Engineer: The target is a cold-shock protein from the Terrabacteria group. The binder is a 70-residue minibinder set against a face of strands and neighbouring loops.

Target sequence: MLTGVVRRYDAERGFGFIQRDDAGGADVFVHRSAAGDGLVEGDKVEFRLGSGPKGPRAETIRVLEKATGPTAGGAYRPFFRR

Starting binder: SLEARIRSVEHSIRATEAYIRMYKMELMRMAAAGEAGSREFRENRQMVIDLKEMLRELKRRLRRLRRMAQ

Predicted complex (target, then binder):
């Protein structure tokens, strides 16, 4: 099992990326099918690193700590939307 | 910090680009294997579309953040 922090999660599109704690390497892809009720930016997670023809991806995800603070897990809001 | 937000977006851009490449490679493999009519092929193709949309959005955000950092 690895740990990391959710860098981005687009709930509408159903995927995101986790920043790994153990290296400065590439972020790990996470799909909605593994994200359960959804993830938010800043969540601390534990996960297993899976592999496949589409590259590494996070599996067996468990939220260790929910994002906190004034903008924790803030909704994705493009500035150009009115 | 603004610099930290810029770095976070840059990391997301690199990750998004990498996964676009991996999905495209898988689509090519599936097509060569005669699987282009499959549901999985259509789902993977849709994921490339979605990843490209996220990439465009991330690049716009990066430009805005860099302008704010001037």
């Amino acid at each position: 099992m690895l740990t990391g922090v959710v860098r981005r999660y687009d709930a509408e599109r159903g995927f995101g990326f986790i920043q790994r704690d153990d290296a400065g390497g590439a972020d790990v892809f996470v799909h909605r099918s593994a994200a359960g009720d959804g993830l938010v930016e800043g969540d601390k997670v534990e996960f297993r690193l899976g592999s496949g023809p589409k590259g590494p991806r996070a599996e067996t995800i468990r939220v260790l700590e929910k994002a906190t603070g004034p903008t924790a897990g803030g909704a994705y809001r493009p500035f150009f939307r009115r | 910090s603004l610099e930290a937000r810029i770095r976070s977006v840059e990391h997301s851009i690199r990750a998004t680009e990498a996964y676009i490449r991996m999905y495209k490679m898988e689509l090519m493999r599936m097509a060569a294997a005669g699987e282009a009519g499959s549901r999985e092929f259509r789902e993977n193709r849709q994921m490339v579309i979605d990843l490209k949309e996220m990439l465009r959005e991330l690049k716009r955000r990066l430009r805005r953040l860099r302008r704010m950092a001037q």

What is that site like?

Analyst: The target's Phe15, Phe17 and Phe29 form an aromatic patch, bordered by Arg7, Arg8, Arg13, Arg57 and the loop from Pro53 to Pro56. Two binder helices cover it. Every structure and outcome here is computed, with nothing measured in an assay.

Engineer: The first trial pairs Y23E with E40D. Binder Tyr23 packs on target Lys54 and hydrogen-bonds to Arg57, while Glu40 grazes Lys54.

Analyst: It ranks far lower, with no reliable pose. Losing the aromatic ring may hurt, but the two mutations cannot be separated.

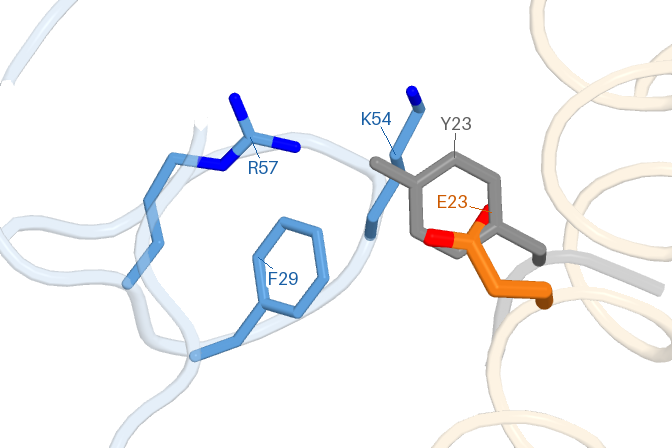
Y23E near target Phe29, Lys54 and Arg57, with the old side chain gray, the new one orange and target residues blue. Throughout, dashed lines are the polar contacts of just the one model drawn; some don't hold up in repeat predictions, and the text doesn't count them.

Engineer: What about A15V, M47Y and L51W? Binder Ala15 touches target Phe17, Met47 touches Phe15 and Phe29, and Leu51 touches Phe15.

Analyst: The predicted effect is strongly negative, and the binder's placement is uncertain. Three larger side chains may overcrowd the aromatic patch.

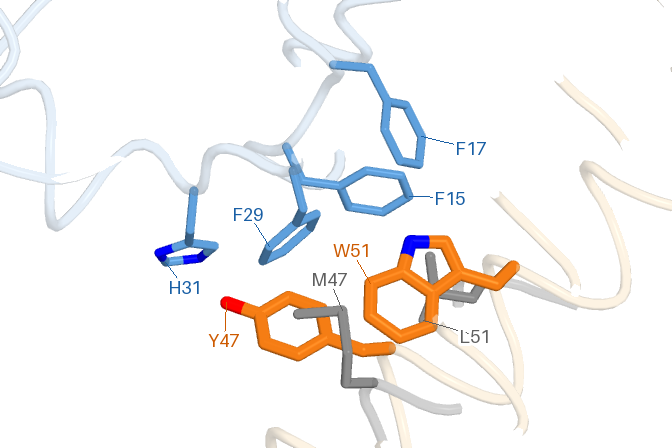
M47Y and L51W near target Phe15, Phe17, Phe29 and His31.

Engineer: Next is A18L, where the binder's alanine has no lasting target contact.

Analyst: This ranks higher and becomes the working design. Leu18 has no lasting contact either, but binder Met22 now reaches target Pro56. The benefit may be indirect, through support of nearby side chains.

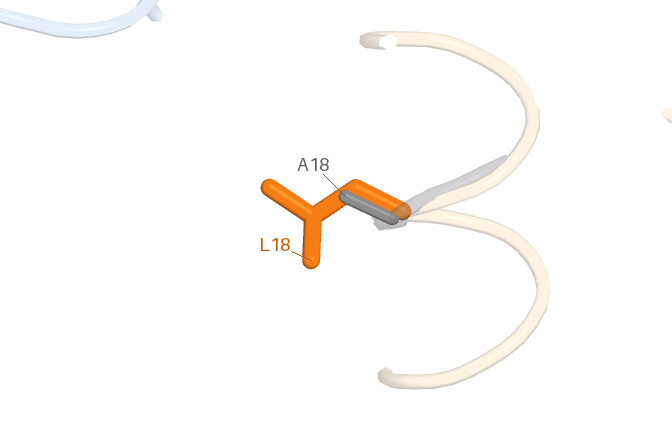
A18L, with no target residue close enough to draw.

Engineer: And Y23F with M54F? Binder Tyr23 now lies against target Phe29 and Lys54, still bonding to Arg57. Met54 rests on Arg8 and Phe15.

Analyst: The predicted effect is positive, so both carry forward. Phe23 keeps the packing without the hydrogen bond, Phe54 adds target Phe17, and binder Ser8 gains a hydrogen bond to Arg8. Fuller aromatic coverage plausibly helps, though neither mutation is tested alone.

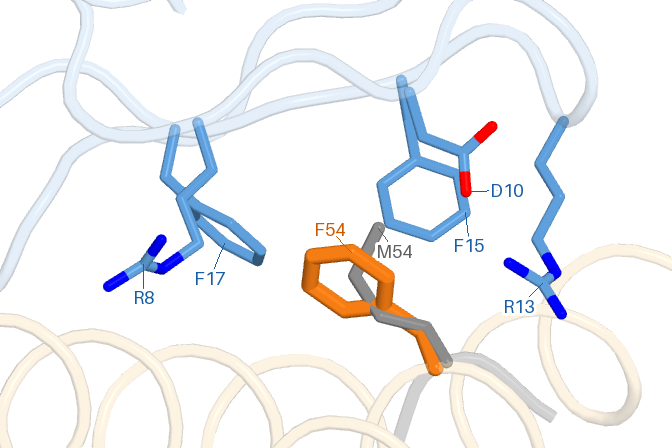
M54F near target Arg8, Asp10, Arg13, Phe15 and Phe17.

Engineer: Then come A15V, F23D and L51S. The old residues contact target Phe17, Phe29 with Lys54, and Phe15, respectively.

Analyst: They rank much lower, without a dependable pose. Two hydrophobic contacts turn polar, which probably suits the phenylalanines poorly. Val15 may also crowd them.

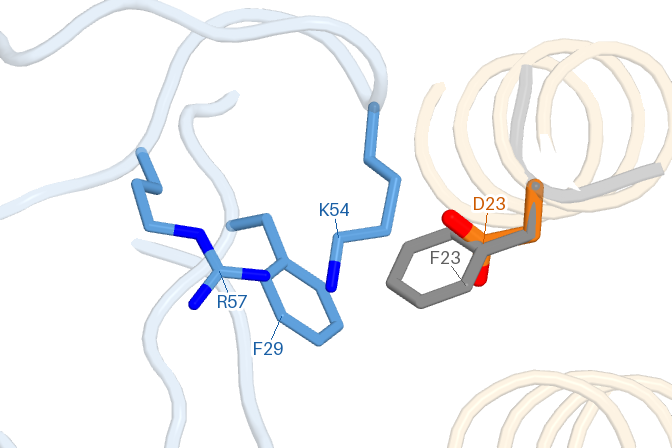
F23D, laid onto the earlier design's pose, near target Phe29, Lys54 and Arg57.

Engineer: How do S12D, N44I and E53R fare? Binder Ser12 hydrogen-bonds to target Arg8, Asn44 does so to Lys54, and Glu53 forms a salt bridge with Arg13.

Analyst: Far lower in the ranking. Asp12 pairs with target Arg7 and Arg8 but sits near the negative Asp27. Ile44 loses the hydrogen bond, Arg53 faces the positive Arg13, and several loop contacts disappear. Repulsion and lost packing may outweigh the new salt bridges.

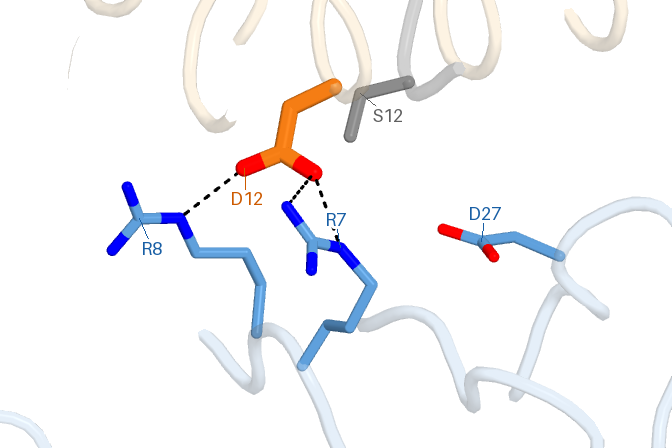
S12D near target Arg7, Arg8 and Asp27.

Engineer: What does S8N do alone? Binder Ser8 hydrogen-bonds to target Arg7 and Arg8.

Analyst: Its predicted effect is negative. Asn8 still bonds to Arg8 but only packs on Arg7, so the longer side chain may fit less well in these surroundings.

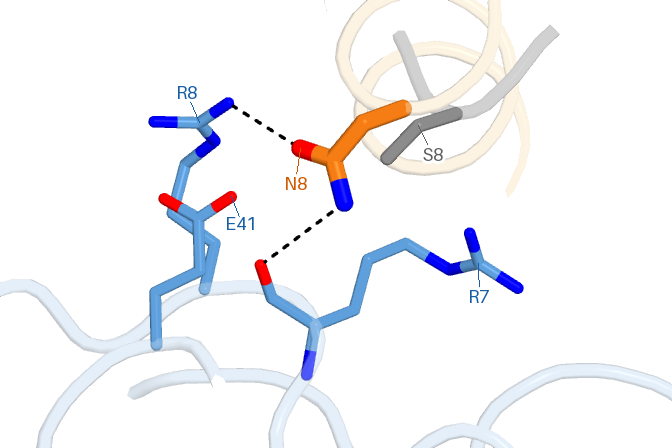
S8N near target Arg7, Arg8 and Glu41.

Engineer: And D50S, where the binder's aspartate rests against target Arg13?

Analyst: It ranks lower. Ser50 keeps that contact, but binder Leu58 leaves target Arg8. Removing a negative charge beside an arginine may be the cost.

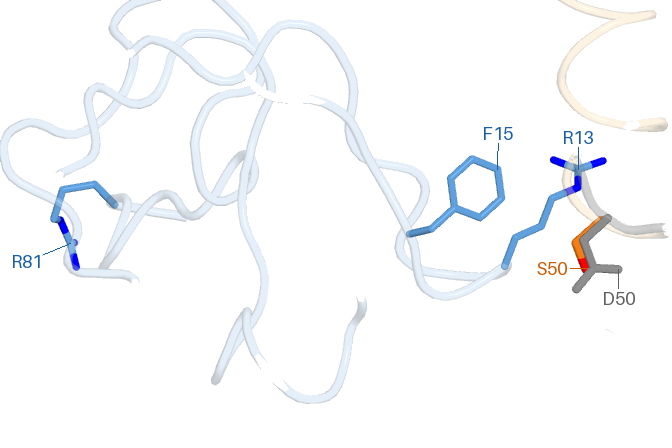
D50S near target Arg13, Phe15 and Arg81.

Engineer: Take A15S, T16M and M22E. Binder Ala15 and Thr16 contact target Phe17, and Met22 lies along Lys54, Gly55 and Pro56.

Analyst: The predicted effect is heavily negative, and no trustworthy pose emerges. Polar groups at two packing positions could be responsible, as could the bulkier Met16.

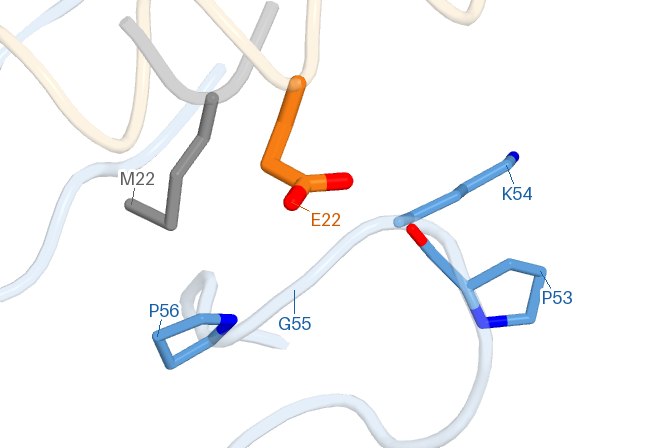
M22E near target Pro53, Lys54, Gly55 and Pro56.

Engineer: What about V9Q, D50W and R61W? Binder Val9 brushes target Arg8, Asp50 touches Arg13, and Arg61 sits close to Arg8, a like charge.

Analyst: This trial ranks far lower, and the pose shifts. Trp50 lands on target Arg8, Phe15, Gly16 and Phe17, Trp61 meets Phe79, and Gln9 grazes Arg7. Binder Ser8 and Ser12 lose their arginine hydrogen bonds. The large rings may pull the binder into a less favorable arrangement.

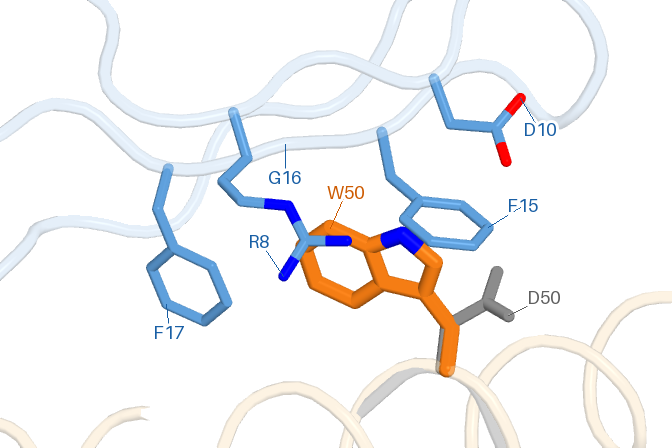
D50W, with the old binder laid onto the new pose, near target Arg8, Asp10, Phe15, Gly16 and Phe17.

Engineer: Next, M47Q replaces a methionine touching target Phe15 and Phe29.

Analyst: The ranking is essentially unchanged, so the working design stays. Gln47 retains only Phe29, while binder Phe54 picks up target Asp10. The methionine appears dispensable.

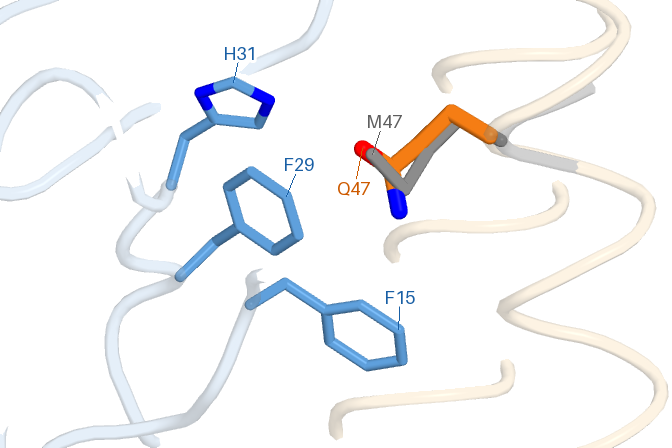
M47Q near target Phe15, Phe29 and His31.

Engineer: And V9R, E40Q and F54V? Binder Val9 and Glu40 skim target Arg8 and Lys54, respectively, while Phe54 covers Arg8, Phe15 and Phe17.

Analyst: The predicted effect is sharply negative. Val54 reaches only Phe15, Arg9 finds no stable contact, and binder Ser8, Ser12 and Leu58 lose contacts with target Arg8. Both the missing ring and the extra positive charge could contribute.

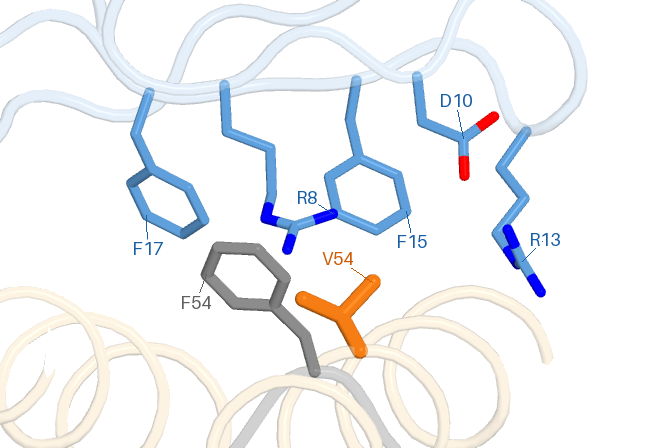
F54V near target Arg8, Asp10, Arg13, Phe15 and Phe17.

Engineer: What about E40Q by itself, at that faint contact with target Lys54?

Analyst: It ranks about level and is not kept. Gln40 is just as peripheral, which suggests the previous drop involves the other two mutations.

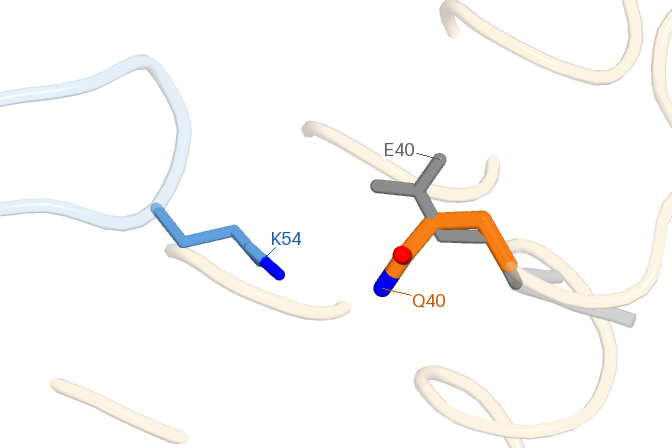
E40Q near target Lys54.

Engineer: Now S8N, S12L and M47Q together. Both binder serines hydrogen-bond to target Arg8, Ser8 also to Arg7, and Met47 contacts Phe15 and Phe29.

Analyst: The combination ranks higher and becomes the working design. Leu12 packs on target Arg7, Arg8 and Phe17, Asn8 bonds to Arg7, and Gln47 makes only light contacts. Binder Asp50 and Glu53 let go of Arg13. Since S8N alone ranks lower and M47Q is neutral, leucine against the ring and arginine stems is the likeliest source, though the mutations may cooperate.

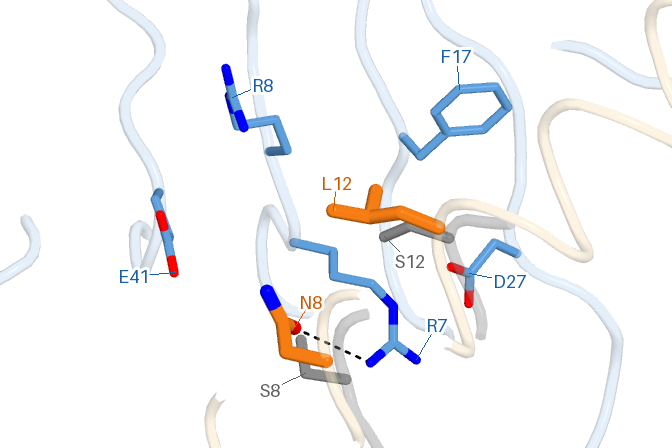
S12L and S8N near target Arg7, Arg8, Phe17, Asp27 and Glu41.

Engineer: How about L18F with E57Q? Binder Leu18 has no persistent target contact, and Glu57 forms a salt bridge with Arg13 while lying near the like-charged Asp10.

Analyst: The predicted effect is neutral, and neither carries forward. Phe18 takes over target Pro56 from binder Met22, and Gln57 touches Phe80. Losing both an attraction and a repulsion may even out.

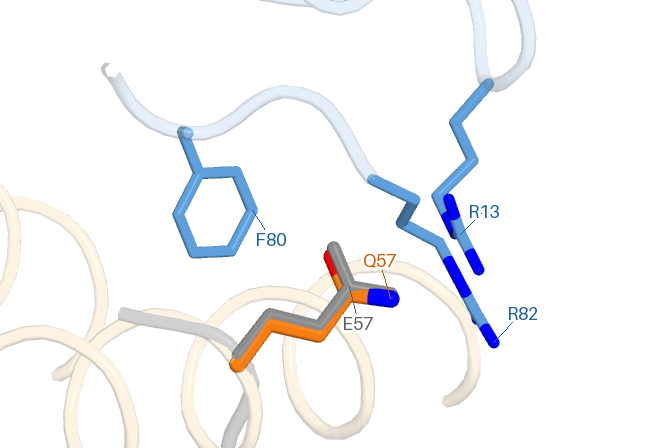
E57Q near target Arg13, Phe80 and Arg82.

Engineer: And M22L, where the binder's methionine follows target Lys54, Gly55 and Pro56?

Analyst: It ranks much the same and is not adopted. Leu22 only skims Pro53, Lys54 and Gly55, so the contacts do not explain why it holds level.

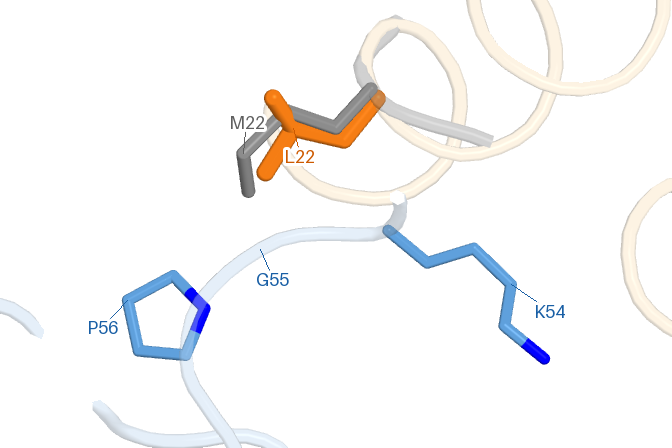
M22L near target Lys54, Gly55 and Pro56.

Engineer: Which design is best overall?

Analyst: The one carrying S8N, S12L, A18L, Y23F, M47Q and M54F. It ranks far higher than the start, with a confidently predicted interface.

Final binder: SLEARIRNVEHLIRATELYIRMFKMELMRMAAAGEAGSREFRENRQQVIDLKEFLRELKRRLRRLRRMAQ

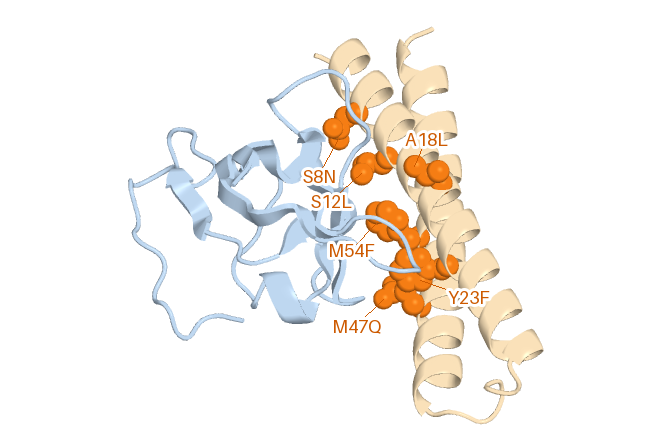
The final complex, with the target pale blue, the binder pale orange and side chains changed from the start as orange spheres.

Engineer: So what does this target want?

Analyst: The predictions favor hydrophobic cover over its three phenylalanines, supplied by binder Leu12, a small Ala15, Leu51 and aromatic rings at 19, 23 and 54. Leucine is also favored over alanine at 18. Binder Tyr19, Met22 and Glu26 pack along the target's Pro53 to Pro56 loop, with leucine tolerated at 22. At the edges, binder Asn8 and Asn44 hydrogen-bond to target Arg7 and Lys54, and Glu57 pairs with Arg13. Positions 40 and 47 accept glutamine.

The predictions disfavor serine at 50. The other warnings come from combined mutations and are less certain: avoid acids at 22 and 23, shrinking 51 or 54, crowding the aromatic patch, and adding positive charge beside the target's arginines.